Scientist: The target is a DUF4783 domain-containing protein from Bacteroidales, and the site is mostly beta strand, with greasy side chains lying among charged and polar ones. How does a 69-residue helical minibinder cover the first kind while satisfying the second?

Target sequence: MYNFLKITCLLLPLLVCGRLSAQSQNPERLDVFTPISKYIVSGDAECLSAWFDENLDLSVIAQEGNASRNQAKRIIKAFFSSYTPRDFTITHTAEKANMKYALGNLSAGGENFTVTIFITTKGDGYKIQQFKIEKM

Starting binder: DEEDERRQDYLEVVKEFLEYLREKRRNNGGSPSGSRILADAKKQMIRIAPRVLGKDDSEFRKKLERLLD

Colleague: It lays two helices against those strands. Every structure and binding outcome we discuss comes from computation, not measurement.

Scientist: The binder's I48, in helix 2, rests against the target's D57, F118 and Q130. Should I worry about I48A?

Colleague: Yes, binding is predicted to worsen sharply, and the variant has no reliable placement on the target. Alanine probably leaves a gap over F118. The starting design remains our template, the best so far.

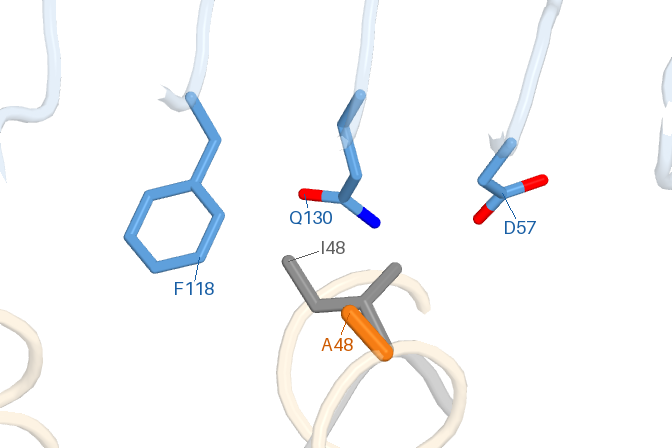
Substitution I48A beside target D57, F118 and Q130, with the old side chain gray, the new one orange and target residues blue. The close-ups each come from a single predicted structure, whose polar contacts are dashed; some don't hold up in repeat predictions, and the text doesn't count them.

Scientist: Our R6, in helix 1, touches target N98 and hydrogen-bonds to T121. Is binding preserved with R6H?

Colleague: Essentially preserved, by prediction. Histidine only grazes N98 and M99, and our D9 loses its hydrogen bonds to N98, so these polar links seem dispensable. The template keeps arginine.

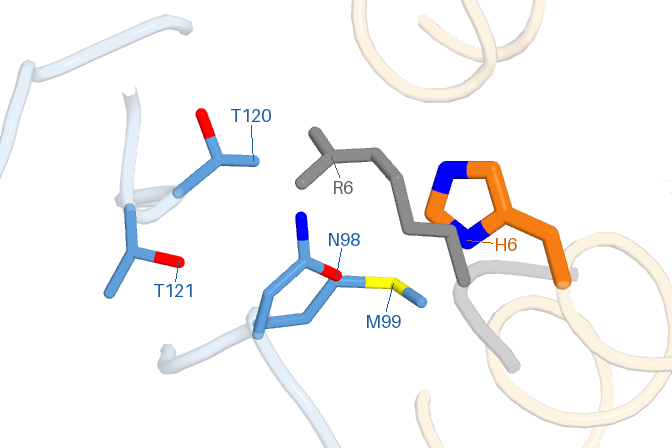
R6H with target N98, M99, T120 and T121.

Scientist: Also in helix 1, E12 forms a salt bridge with target K96, and V13 contacts K96, M99 and Y101. E12D with V13I: gain, loss or wash?

Colleague: A predicted gain, and both enter the template. D12 touches K96 without the bridge, and our D9 loses its bonds to N98, but I13 additionally reaches target A94 and F118. Fuller hydrophobic packing is plausible, though neither substitution can be credited alone.

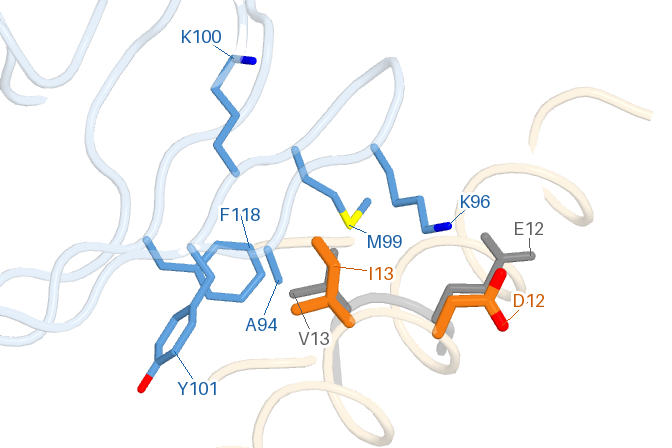
V13I and E12D with target A94, K96, M99, K100, Y101 and F118.

Scientist: Our D9 now lies against target K96 and M99. Is D9V likely to be harmful?

Colleague: Yes, the prediction is worse. Valine keeps those contacts and adds the target's loop residue A97, but presumably a negative charge suits the neighbourhood of K96 better.

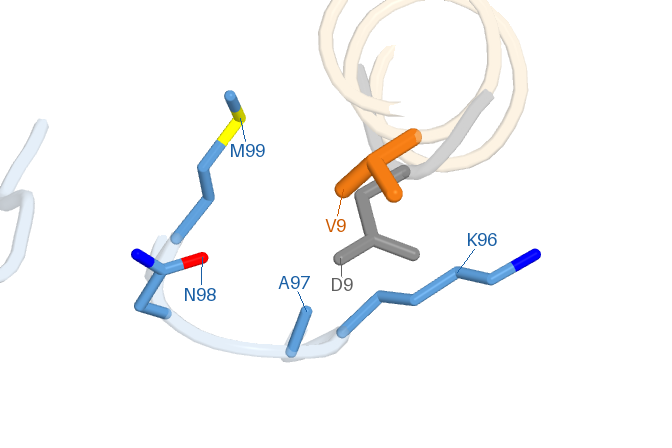
D9V with target K96, A97, N98 and M99.

Scientist: M45, in our helix 2, contacts target Y101. Does M45F make a weaker binder?

Colleague: No, a stronger one is predicted, so F45 joins the template. Its ring meets both Y101 and F118, probably filling out an aromatic cluster. Our D9 also regains its bonds to N98.

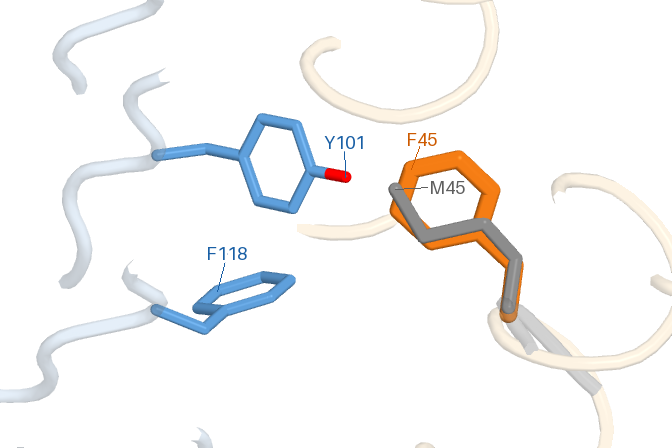
M45F with target Y101 and F118.

Scientist: Next door, our Q44 only brushes target D57, E64, Q130 and K132. What does Q44S do to complex formation?

Colleague: It is predicted to leave it about the same. Serine hydrogen-bonds to Q130, and the longer side chain apparently contributes little. Glutamine stays.

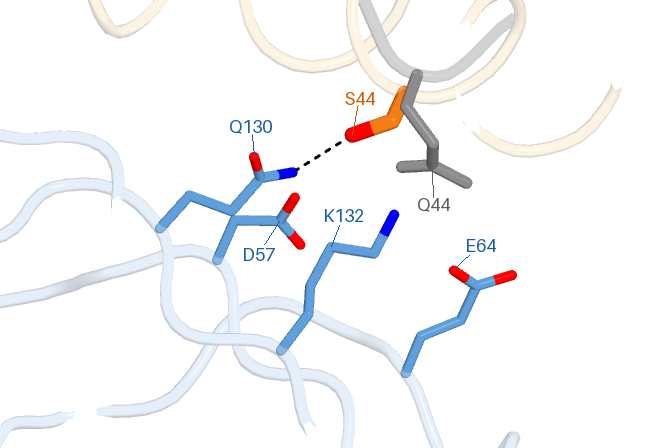
Q44S with target D57, E64, Q130 and K132.

Scientist: Our I13 now nestles among target A94, K96, M99, K100, Y101 and F118. Could I13M wreck binding?

Colleague: It is expected to weaken it. Methionine keeps all those neighbours and adds E95, so lost coverage there isn't the explanation. Perhaps compact, branched isoleucine fits better than a flexible chain.

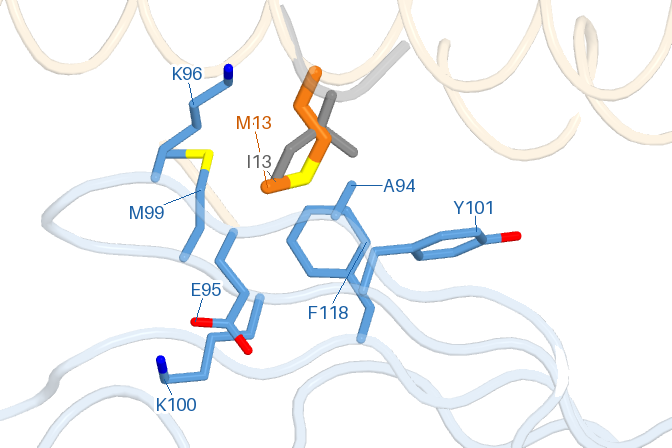
I13M with target A94, E95, K96, M99, K100, Y101 and F118.

Scientist: One turn along, our E16 touches target A94 and makes a salt bridge with K96. Does binding survive E16L?

Colleague: It is greatly reduced in the model. Leucine scarcely reaches A94 and E95. Our D12 takes up a bridge to K96, but that apparently cannot replace the one from position 16.

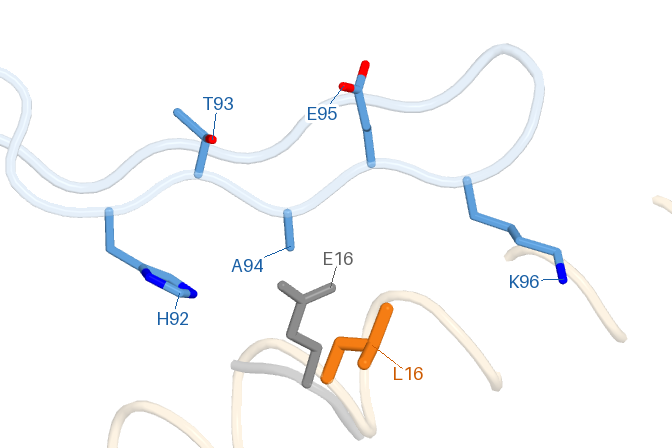
E16L with target H92, T93, A94, E95 and K96.

Scientist: L53, in our helix 2, has only glancing contact with target M99. Quick check on L53Y: gain, loss or wash?

Colleague: A predicted loss. Tyrosine finds no lasting partner on the target, while our I13 loses F118 and our V52 loses T120. The bulkier ring may disturb how the helices sit.

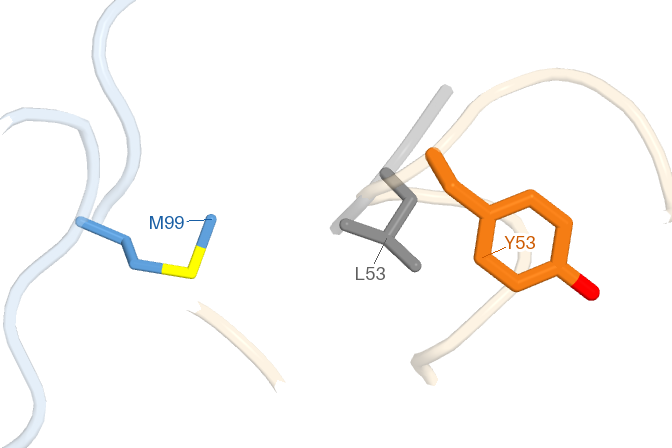
L53Y with target M99.

Scientist: Our R47 forms salt bridges with target D57 and E64. Would R47K do harm?

Colleague: No, it is predicted to be neutral. Lysine bridges only to E64, suggesting that one positive charge by this acidic patch serves even with a single partner. The template retains arginine.

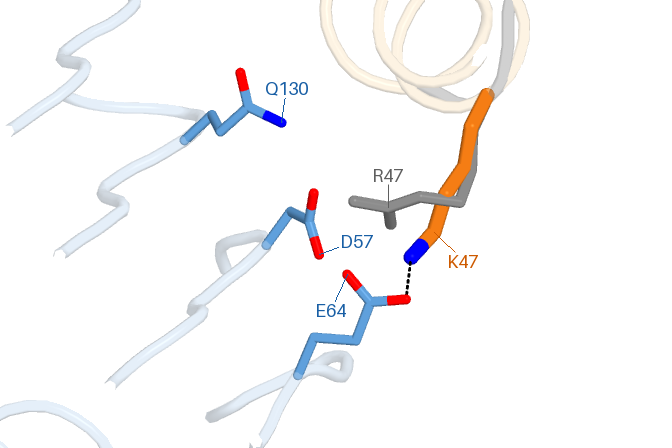
R47K with target D57, E64 and Q130.

Scientist: Back to our I13, surrounded by target residues including M99, Y101 and F118. Does I13Y weaken binding?

Colleague: Yes, severely, according to the prediction, which yields no dependable bound arrangement. Tyrosine is probably too large for a space that isoleucine already fills.

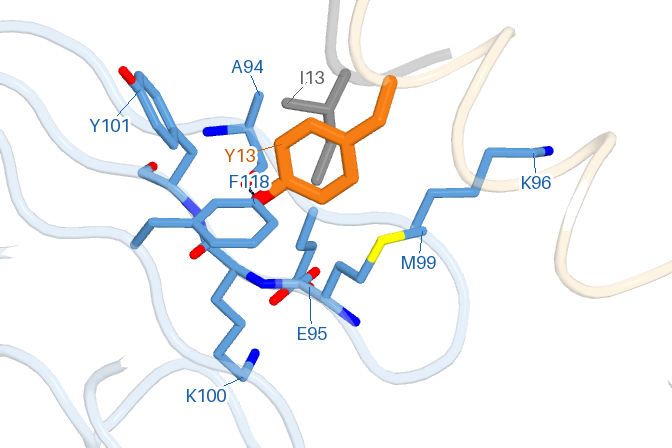
I13Y with target A94, E95, K96, M99, K100, Y101 and F118.

Scientist: Our F45 sits against target Y101 and F118. What is the outlook for the complex with F45Y?

Colleague: Little predicted change, so phenylalanine stays. Tyrosine keeps the contact with Y101 and hydrogen-bonds to it, but loses F118. The two effects may cancel.

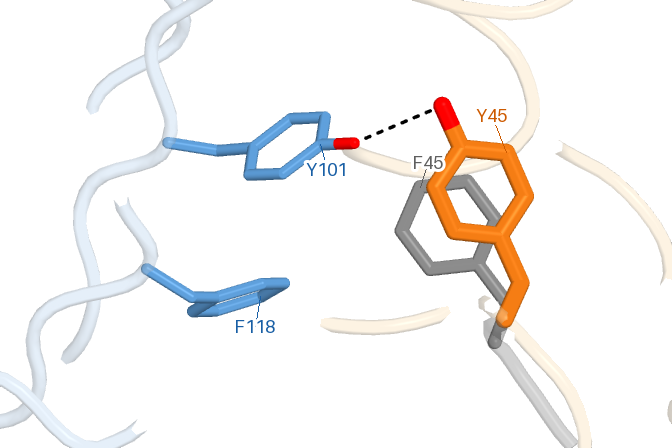
F45Y with target Y101 and F118.

Scientist: F17, in our helix 1, covers target H92, Y101 and L103. Should F17H concern me?

Colleague: No, it seems to leave predicted binding alone, and the template is unchanged. Histidine still meets Y101 and L103, and our Y20 regains contact with L103. The position apparently tolerates polarity.

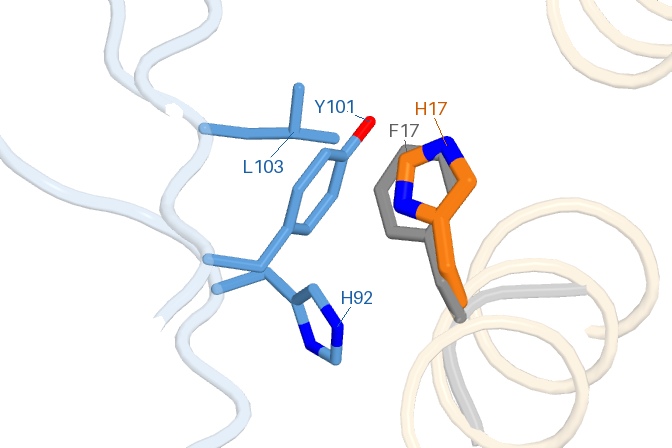
F17H with target H92, Y101 and L103.

Scientist: Our D12 touches target K96, and our I48 contacts D57, F118 and Q130. Is binding preserved with D12E plus I48T?

Colleague: No, the model has it reduced. E12 restores a bridge to K96 and T48 hydrogen-bonds to Q130, but positions 48 and 13 both lose F118. Given I48A, I suspect the lost hydrophobic cover, though this variant doesn't separate the substitutions.

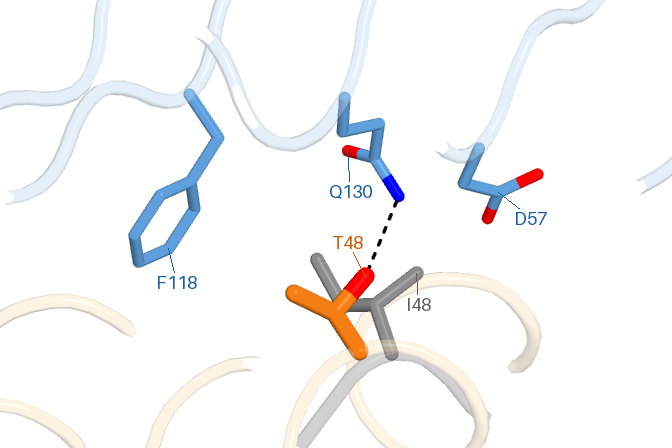
I48T with target D57, F118 and Q130.

Scientist: Our D9 contacts target K96 and M99 and hydrogen-bonds to N98, backbone included. Is D9R a gain, a loss or a wash?

Colleague: A large predicted loss, with no trustworthy docking. A long positive side chain probably repels K96. Along with D9V, that argues for an acid here.

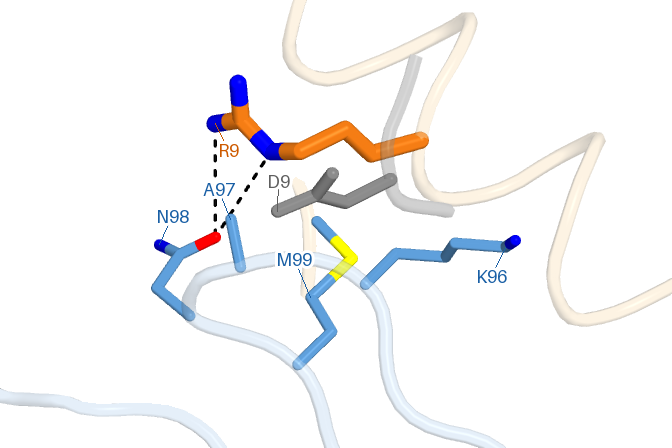
D9R with target K96, A97, N98 and M99.

Scientist: Our Q44 skims target D57, E64, Q130 and K132, while our R47 bridges to the two acids. Is Q44Y with R47S likely to hurt?

Colleague: Yes, badly, in the prediction, and no convincing complex emerges. Serine removes the charge that lysine preserved, and tyrosine may crowd a polar patch. Either or both could be responsible.

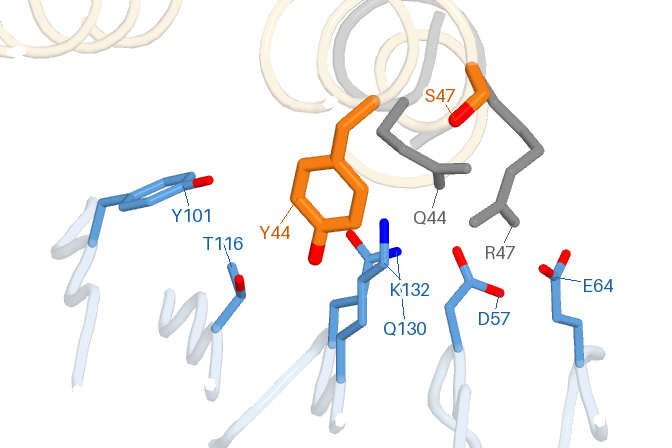
Q44Y and R47S with target D57, E64, Y101, T116, Q130 and K132.

Scientist: Our R51, in helix 2, hydrogen-bonds to target N66 and the N55 backbone and lies along L56, D57 and Q129. Our I13 sits among M99, Y101 and F118. Does I13Q with R51Q give a weaker binder?

Colleague: A far weaker one is predicted, with its placement uncertain. One glutamine brings polarity into a greasy hollow, and the other lacks arginine's reach and charge. We can't apportion the effect.

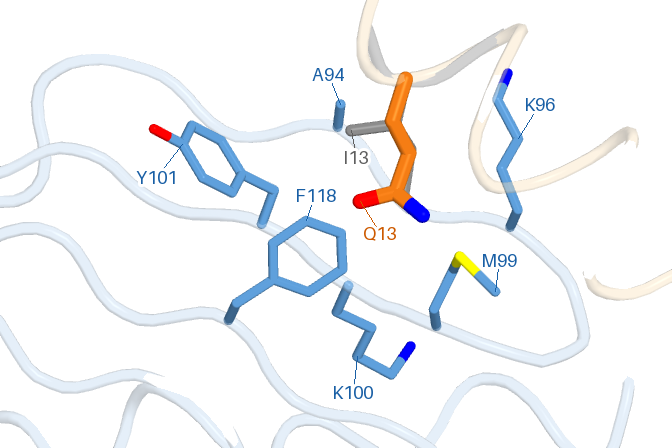
I13Q, with the variant overlaid on the earlier design's pose, beside target A94, K96, M99, K100, Y101 and F118.

Scientist: Return to our F17, against target H92, Y101 and L103. How does F17T affect complex formation?

Colleague: It is predicted to favour it, and T17 enters the template. Threonine hydrogen-bonds to H92 and still touches Y101. Our Y20 now hydrogen-bonds to target T91 and contacts both T91 and L103. Shrinking position 17 may let Y20 settle in, with polar bonds that the histidine variant lacks.

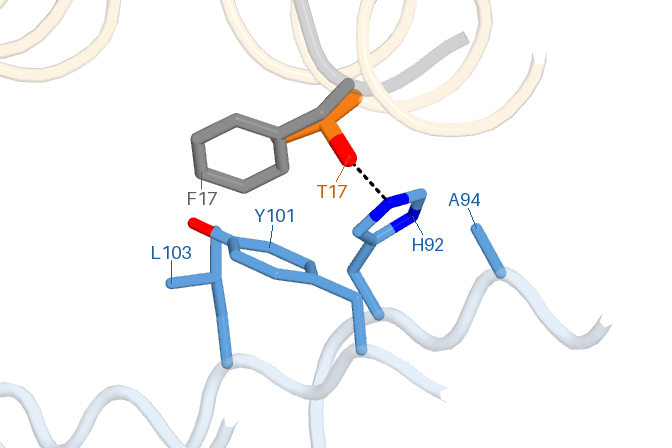
F17T with target H92, A94, Y101 and L103.

Scientist: Which design comes out best overall?

Colleague: That one, carrying E12D, V13I, F17T and M45F. Its modelled interface is confident, and it is predicted to bind far better than the starting design.

Final binder: DEEDERRQDYLDIVKETLEYLREKRRNNGGSPSGSRILADAKKQFIRIAPRVLGKDDSEFRKKLERLLD

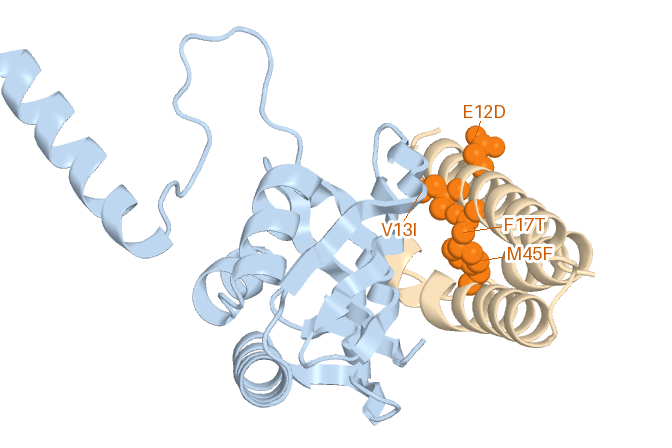
The whole final complex, with the target pale blue, the binder pale orange and side chains that differ from the start as orange spheres.

Scientist: So what does this target want from a binder?

Colleague: The predictions favour well-fitted hydrophobic cover over the target's M99, Y101 and F118: isoleucine at binder positions 13 and 48, and phenylalanine or tyrosine at 45. Our Y10 and V52 contribute contacts there too, though neither is varied.

Around that core, they favour acids at binder positions 9 and 16 near target K96, arginine or lysine at 47 facing D57 and E64, and threonine at 17 by H92, with our Y20 reaching T91. Our R51 makes a polar network that looks worth keeping, although it is never changed alone. Positions 6 and 44 tolerate histidine and serine respectively.

They disfavour shrinking the binder's I48, putting methionine or tyrosine at 13, placing tyrosine at 53, and removing or reversing the negative charges at 9 and 16 that face the target's K96.